Designing a small binder for an IclR regulatory protein

The target, an IclR regulatory protein from an unclassified Nocardioides, or possibly one domain of it: MNSRSSRPRAISRMGTRLPLHATGVGKVLLAHAPADVRDRVLGELAAVTPDTVTSRRVLAGQLERVRRDGYATTTEEMTLGASSVAVPVQVDGATVAAMGVVVADFRRHRARLLAGLLVAAAGVGRGLGQAPS

The starting binder, 93 residues long: MSISLRELLGHIARFIRAISAGSDDEFDITVEILFVPGVSIRVSEDEDADSFTLDIRRRREDGRNTPTAEVYVGGADEPDPAAAALFLALLAA

In silico complex, binder last:
Amino acid sequence: MNSRSSRPRAISRMGTRLPLHATGVGKVLLAHAPADVRDRVLGELAAVTPDTVTSRRVLAGQLERVRRDGYATTTEEMTLGASSVAVPVQVDGATVAAMGVVVADFRRHRARLLAGLLVAAAGVGRGLGQAPS
Amino acid sequence: MSISLRELLGHIARFIRAISAGSDDEFDITVEILFVPGVSIRVSEDEDADSFTLDIRRRREDGRNTPTAEVYVGGADEPDPAAAALFLALLAA
């Protein structure tokens, strides 16, 4: 019997919502989503923290900036004391995933986090686009 | 379209090392990947830096995440084979 379990567990618990509007990875995906998907999310903006963006107009502006700038950031929108930065993962120009990082002290690390994420996301995108060998 | 667990963890480990160079005070880093459609993976490196925890969730059409697996894997170079097989099965579904 293994004293340290590595067993997979499919645990039936009430799923934590992954609120796309309150996370960096969610904002990247929303920014590149079809309009009907984006509009559905914009119609249901629950506050997770006092800092969660719950205005459709403010969020739409943020998503436009995400499309322009190529990354999203959040500060305390999902968890107090936590910030995130996220970038798209692309295969042949199509966004197929978002990759991000959650940290407590974003400001001292902003440039390093973004630069590192862009490299990692490009590598993941190349891996996803390759045929298995 | 798929990526092996070893390759994914390799990219994550290199990222963590790159941002940690010269400072140790931000090792509480969680990496998130949200796939289209409907699988999210959160990856945490344990403080020992020799193992990873994956919290894999399938996103339902109603916006809820259904927990699918919580997997403790070894180091990035040689992940537990059972964890790697489960990862591929979950990503392919």

At the site, the binder's second strand pairs with a target strand running from Val96 to Val102. Beside it, the binder's first helix lies against a target helix spanning Arg112 to Leu128. All structures here are modeled, so every effect on binding is a prediction and not a measurement. Each variant applies substitutions to the binder and is compared with the best design so far.

Q: What happens on changing aspartate 55 to arginine, in the fifth strand?

A: This is predicted to strengthen binding greatly, and it is carried forward. Neither side chain steadily touches the target. The binder repositions, its Arg59 leaving target Leu20 and its Asp62 leaving target Arg17. The charge reversal may act indirectly, but the contacts do not explain the gain.

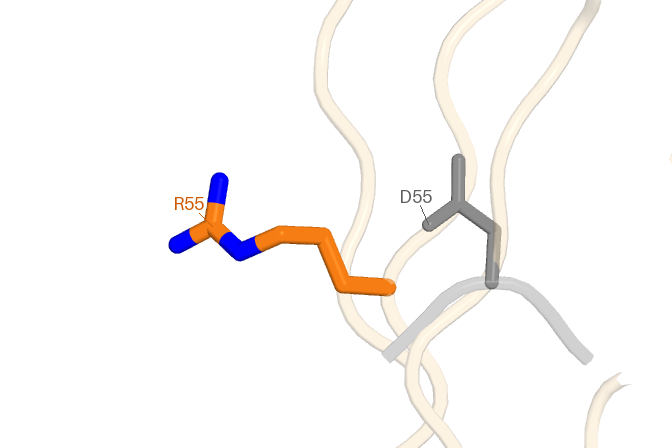
Aspartate 55 to arginine, old binder overlaid on the new pose, with the old side chain gray, the new orange and no target residue (blue in close-ups) near enough to draw. In every panel, a dashed line is a polar contact in that particular model; the discussion ignores those that don't recur across predictions.

Q: What about alanine 84 to glutamine, in the second helix?

A: The variant ranks far lower, so Ala84 stays. Neither residue has a lasting target contact, yet the binder moves and its Phe15 loses target Ala120. A longer polar side chain might disturb the binder's own packing.

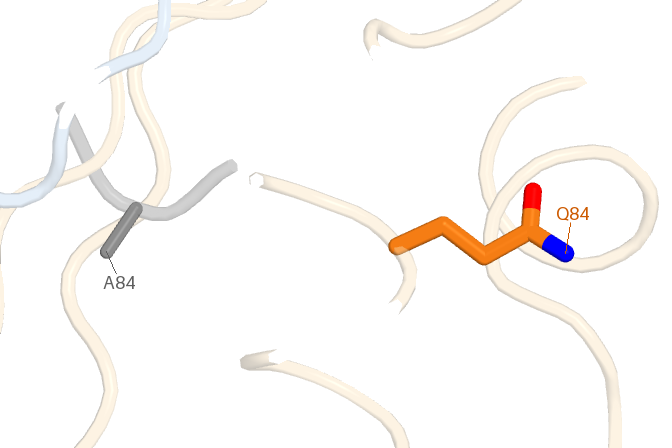
Alanine 84 to glutamine, old binder overlaid on the new pose, with no target residue in range.

Q: How does leucine 34 to proline fare with alanine 76 to tyrosine?

A: The predicted effect is strongly negative, and both are dropped. Binder Leu34, in the second strand, nestles against target Leu18, Val25 and Leu29 and hydrogen-bonds through its backbone to target Ala98. The variant cannot be placed reliably. Proline lacks the amide hydrogen used in strand pairing, a plausible cause, though the loop change at 76 may contribute.

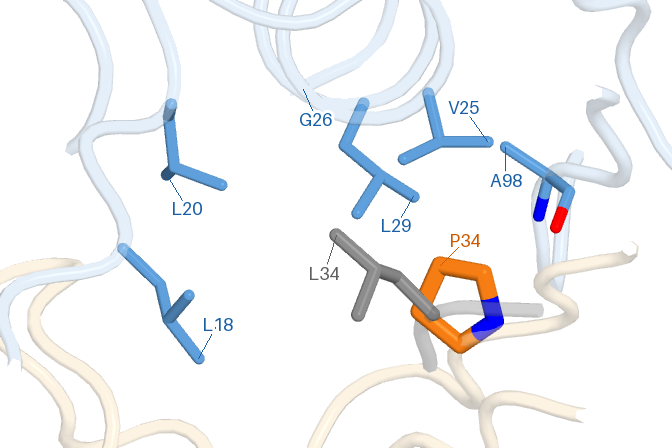
Leucine 34 to proline, with target Leu18, Val25, Leu29 and Ala98.

Q: What follows from isoleucine 29 to proline and leucine 34 to phenylalanine, both in the second strand?

A: They are expected to reduce affinity sharply and are discarded. Binder Ile29 rests against target Val101 and Val103, which proline only grazes. Phe34 retains leucine's contacts and adds target Leu20, but the binder shifts. Lost packing at 29 or crowding at 34 could be responsible.

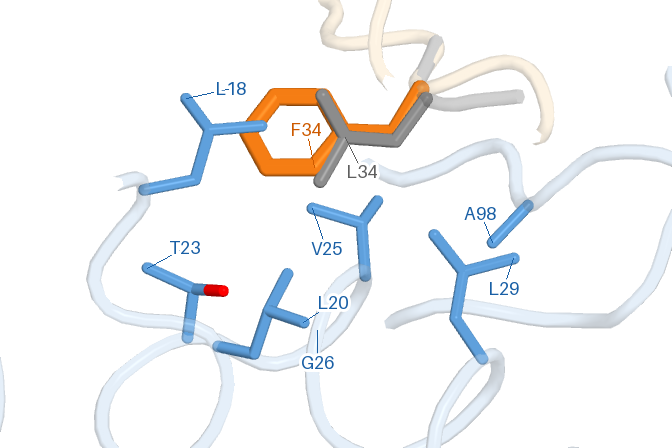
Leucine 34 to phenylalanine, with target Leu18, Leu20, Val25 and Leu29.

Q: And threonine 30 to isoleucine with serine 40 to leucine?

A: This variant ranks lower and is set aside. Binder position 30 keeps its backbone hydrogen bond to target Val102, while Leu40, in the third strand, brushes target Leu18 where serine had no stable contact. The added hydrophobic bulk finds little to cover, though the contacts leave the decline unexplained.

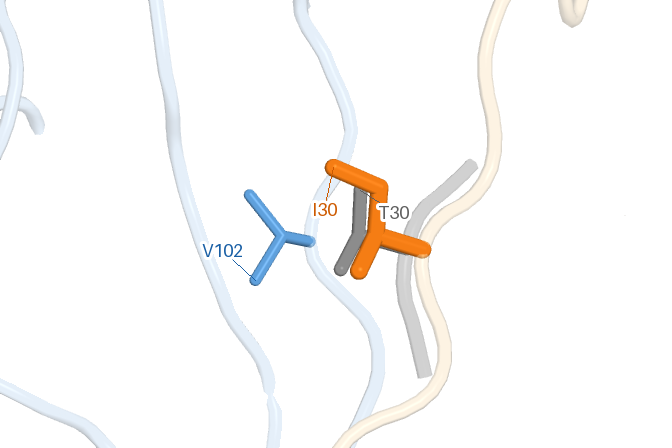
Threonine 30 to isoleucine, with target Val102.

Q: What do leucine 8 to tyrosine and leucine 34 to tryptophan do?

A: They are predicted to impair binding severely, so both leucines stay. Binder Leu8, in the first helix, meets target Val124, and Leu34 occupies the patch around target Val25. With the aromatic replacements, no dependable arrangement emerges. Either ring may be too large.

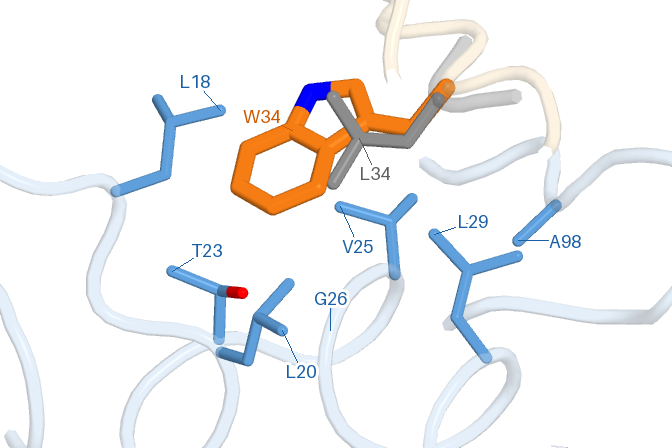
Leucine 34 to tryptophan, with target Leu18, Val25 and Leu29.

Q: What comes of isoleucine 33 to valine with arginine 42 to glutamate?

A: The pair is predicted to improve binding, and both join the best design so far. Binder Val33 preserves isoleucine's contact with target Met99 using a smaller side chain that also suits a strand. Position 42, in the third strand, has no steady partner on the target before or after. The binder resettles, and its Leu34 loses target Leu18. Nothing here shows which substitution helps.

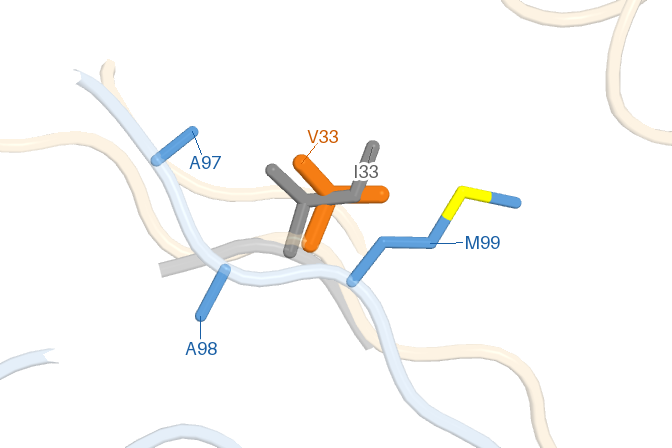
Isoleucine 33 to valine, with target Ala97, Ala98 and Met99.

Q: How about phenylalanine 15 to leucine with threonine 30 to isoleucine?

A: The variant ranks much lower and is not kept. From the first helix, binder Phe15 bridges target Val101 on the strand and Gly116, Leu117 and Ala120 on the helix. Leucine misses Val101, and binder Leu8 and Val33 lose their contacts too. The ring probably fits better, although Ile30, with its backbone bond intact, may share the blame.

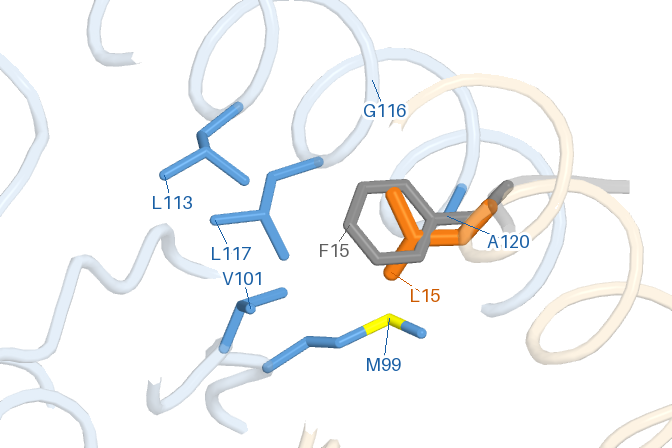
Phenylalanine 15 to leucine, with target Val101, Gly116, Leu117 and Ala120.

Q: What is the result of serine 51 to valine and alanine 76 to methionine?

A: The pair is predicted to weaken binding considerably and is dropped. Binder position 51, in the fifth strand, stays out of steady contact. In its loop, binder Ala76 skims target Gly15, whereas methionine leans on target Arg9 as the pose changes. An added contact need not mean a better fit.

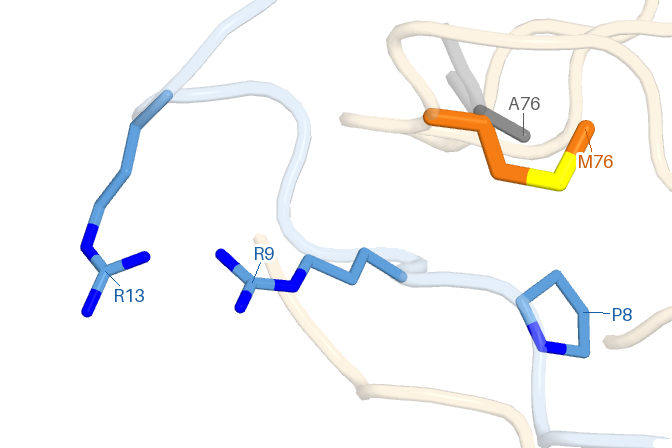
Alanine 76 to methionine, with target Pro8, Arg9 and Arg13.

Q: What about isoleucine 29 to proline, aspartate 48 to glutamate and glycine 75 to alanine?

A: The predicted effect is large and negative, and none is retained. Binder Pro29 again gives up close packing with target Val101 and Val103. Position 48 remains off the interface, and Ala75 loses glycine's faint touch on target Ser12 and Gly15. Binder Val33 also leaves target Met99, suggesting that proline unsettles the strand, though it is not tested alone.

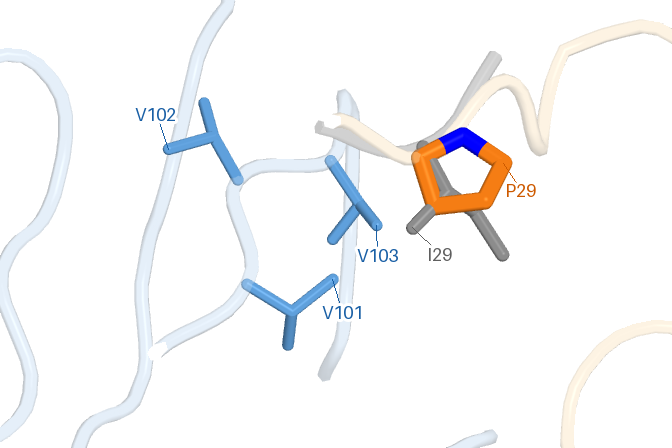
Isoleucine 29 to proline, with target Val101, Val102 and Val103.

Q: How do glutamate 32 to arginine and valine 33 to alanine fare?

A: They are expected to reduce affinity substantially, so neither stays. Binder Arg32 preserves glutamate's contact with target Val25 and backbone bond to target Gly100, and adds target Val102. Ala33, however, scarcely reaches target Met99, which valine covers. Alanine may be too small, but the neighboring charge reversal could also matter.

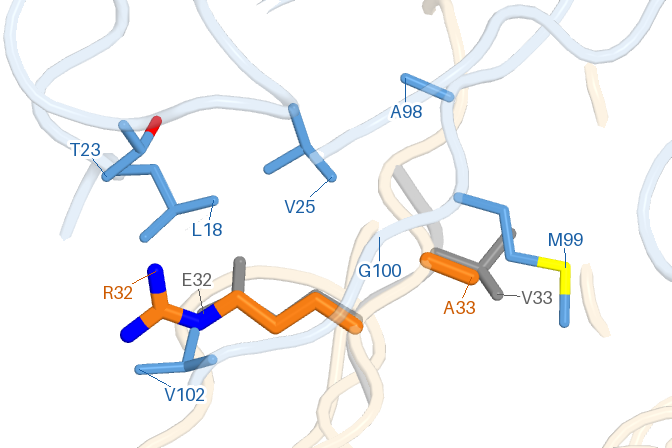
Glutamate 32 to arginine and valine 33 to alanine, with target Val25, Met99, Gly100 and Val102.

Q: What does phenylalanine 35 to tryptophan do?

A: Predicted binding is essentially unchanged, and Phe35 stays. Both rings sit against target Ala97 from the binder's second strand. This spot seems to accommodate a larger aromatic group without rewarding it.

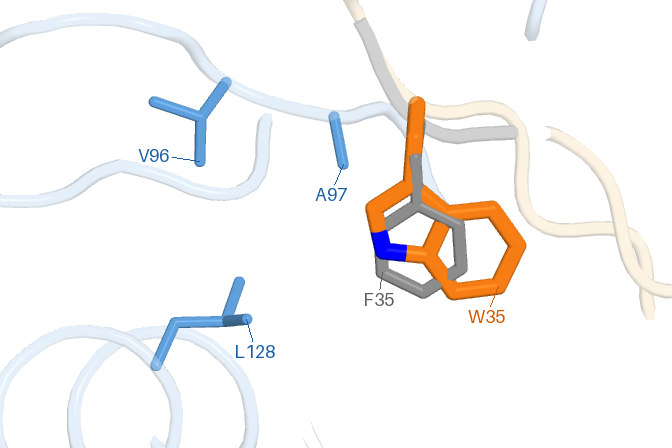
Phenylalanine 35 to tryptophan, with target Val96, Ala97 and Leu128.

Q: And leucine 8 to threonine, alanine 18 to phenylalanine and alanine 21 to valine?

A: This variant ranks far lower and is discarded. Binder Thr8 still meets target Val124, though with less hydrophobic surface. Phe18, in the same helix, presses against target Arg112 and Gly116, where alanine only grazed Arg112. Position 21 brushes that arginine either way. Binder Met1 loses target Val91, perhaps because the new ring displaces the helix, but no single cause is isolated.

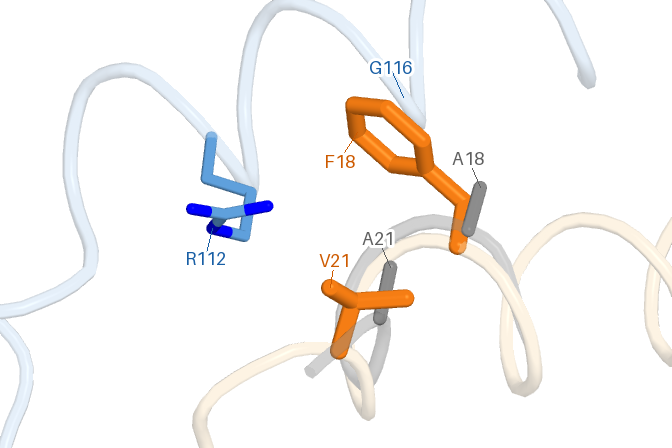
Alanine 18 to phenylalanine and alanine 21 to valine, with target Arg112 and Gly116.

Q: What follows from phenylalanine 15 to tryptophan with aspartate 50 to leucine?

A: Binding is predicted to weaken drastically, and both are dropped. The modeled binder finds no trustworthy placement. Its Asp50 lies in a loop without steady target contact, so suspicion falls on tryptophan overfilling the space between target Val101 and Ala120, though Leu50 could affect folding.

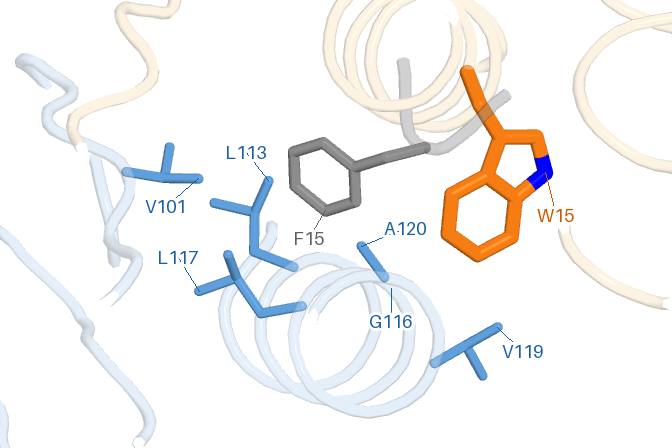
Phenylalanine 15 to tryptophan, with target Val101, Gly116, Leu117 and Ala120.

Q: What about valine 36 to threonine, aspartate 48 to glutamine and threonine 53 to isoleucine?

A: The combination is expected to enhance affinity and becomes the best design so far. Just past the second strand, binder Thr36 keeps valine's packing and backbone pairing with target Val96, and its hydroxyl adds a hydrogen bond to that residue's backbone. Binder position 53 trades target Met14 for Leu18, a good hydrophobic match for isoleucine, and binder Leu34 regains Leu18 too. Gln48 stays off the interface. The credit cannot be divided.

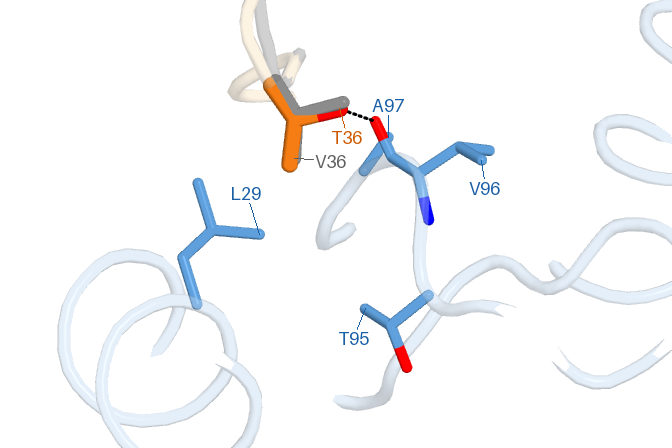
Valine 36 to threonine, with target Leu29, Thr95, Val96 and Ala97.

Q: What does alanine 76 to leucine do alone?

A: Its predicted effect is strongly negative, so alanine remains. Neither residue holds a steady target contact, but the binder shifts and its Glu32 and Leu34 lose target Leu18. Together with the tyrosine and methionine variants, this suggests that the loop tolerates bulk poorly.

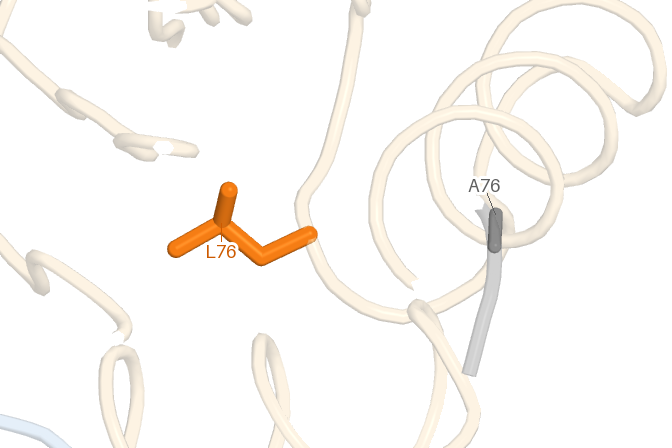
Alanine 76 to leucine, old binder overlaid on the new pose, with no target residue nearby.

Q: How do threonine 36 to proline, valine 39 to proline and glutamine 48 to proline fare?

A: The variant ranks lower and is not kept. Binder Pro36 touches target Leu29 and Val96 but forfeits threonine's hydrogen bonds. Pro39 loses valine's contact with target Leu128, and position 48 still has no partner. Those losses, or proline's strain on the strands, could explain the decline.

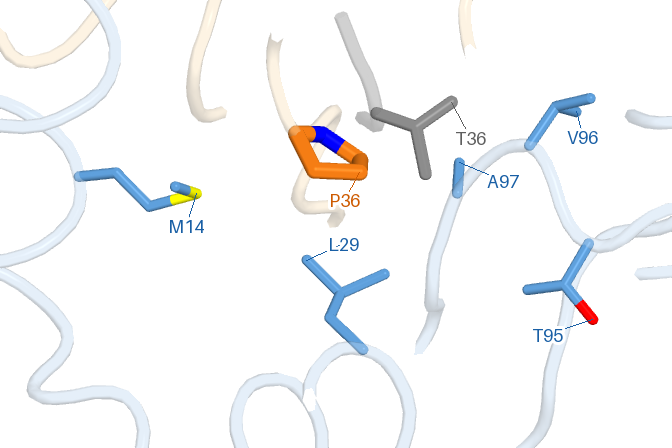
Threonine 36 to proline, with target Leu29 and Val96.

Q: What comes of phenylalanine 15 to methionine with phenylalanine 35 to histidine?

A: They are predicted to impair binding greatly, and both phenylalanines stay. Binder Met15 keeps the ring's partners and adds target Met99. The more polar His35 gives up target Ala97 and Leu128 and only skims Val96, while binder Val33 loses Met99. Lost hydrophobic cover at 35 is a plausible cause, as is methionine's flexibility.

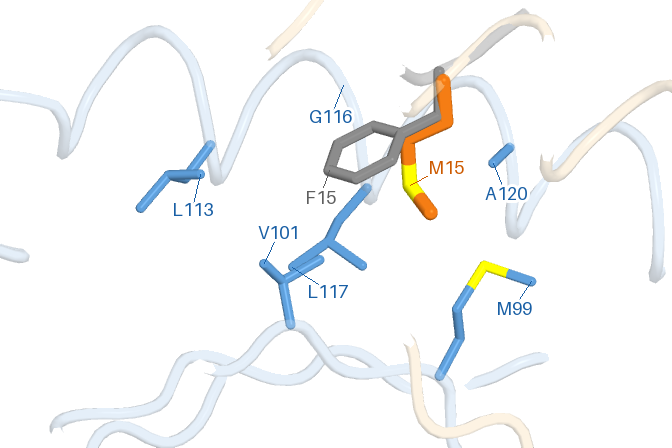
Phenylalanine 15 to methionine, with target Met99, Val101, Leu117 and Ala120.

The best design overall carries Val33, Thr36, Glu42, Gln48, Ile53 and Arg55. It ranks far higher than the start, with a confidently predicted interface.

Its sequence: MSISLRELLGHIARFIRAISAGSDDEFDITVEVLFTPGVSIEVSEDEQADSFILRIRRRREDGRNTPTAEVYVGGADEPDPAAAALFLALLAA

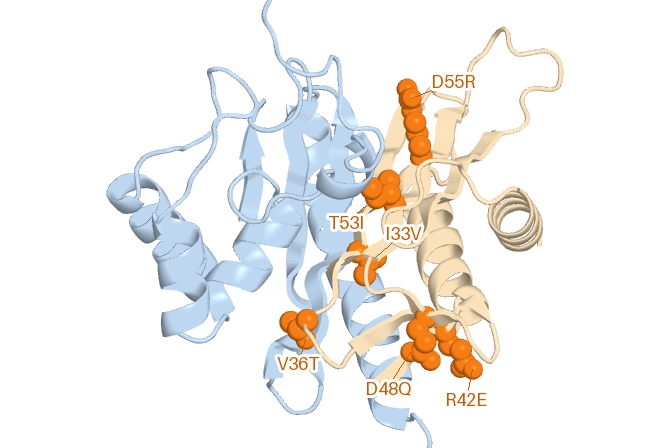
The final complex, target pale blue and binder pale orange, with side chains that differ from the start as orange spheres.

For this target, the predictions favor a binder strand whose positions 30, 32, 34 and 36 pair with the backbone of target Val102, Gly100, Ala98 and Val96. Its preferred side chains are mostly hydrophobic: isoleucine at 29 against target Val101 and Val103, valine at 33 against Met99, leucine at 34 against Leu18, Val25 and Leu29, and phenylalanine or tryptophan at 35 against Ala97. Threonine at 36 adds a hydrogen bond, and isoleucine at 53 helps cover target Leu18.

In the binder's first helix, the models favor keeping Phe15 between the target's strand and helix, and Leu8 against target Val124. Away from the interface, arginine at 55 brings a large predicted gain, and alanine is preferred at 76 and 84. The predictions argue against proline along the pairing strand, large rings at 8, 18 or 34, and replacing Phe15, though all of these are tested only alongside other substitutions.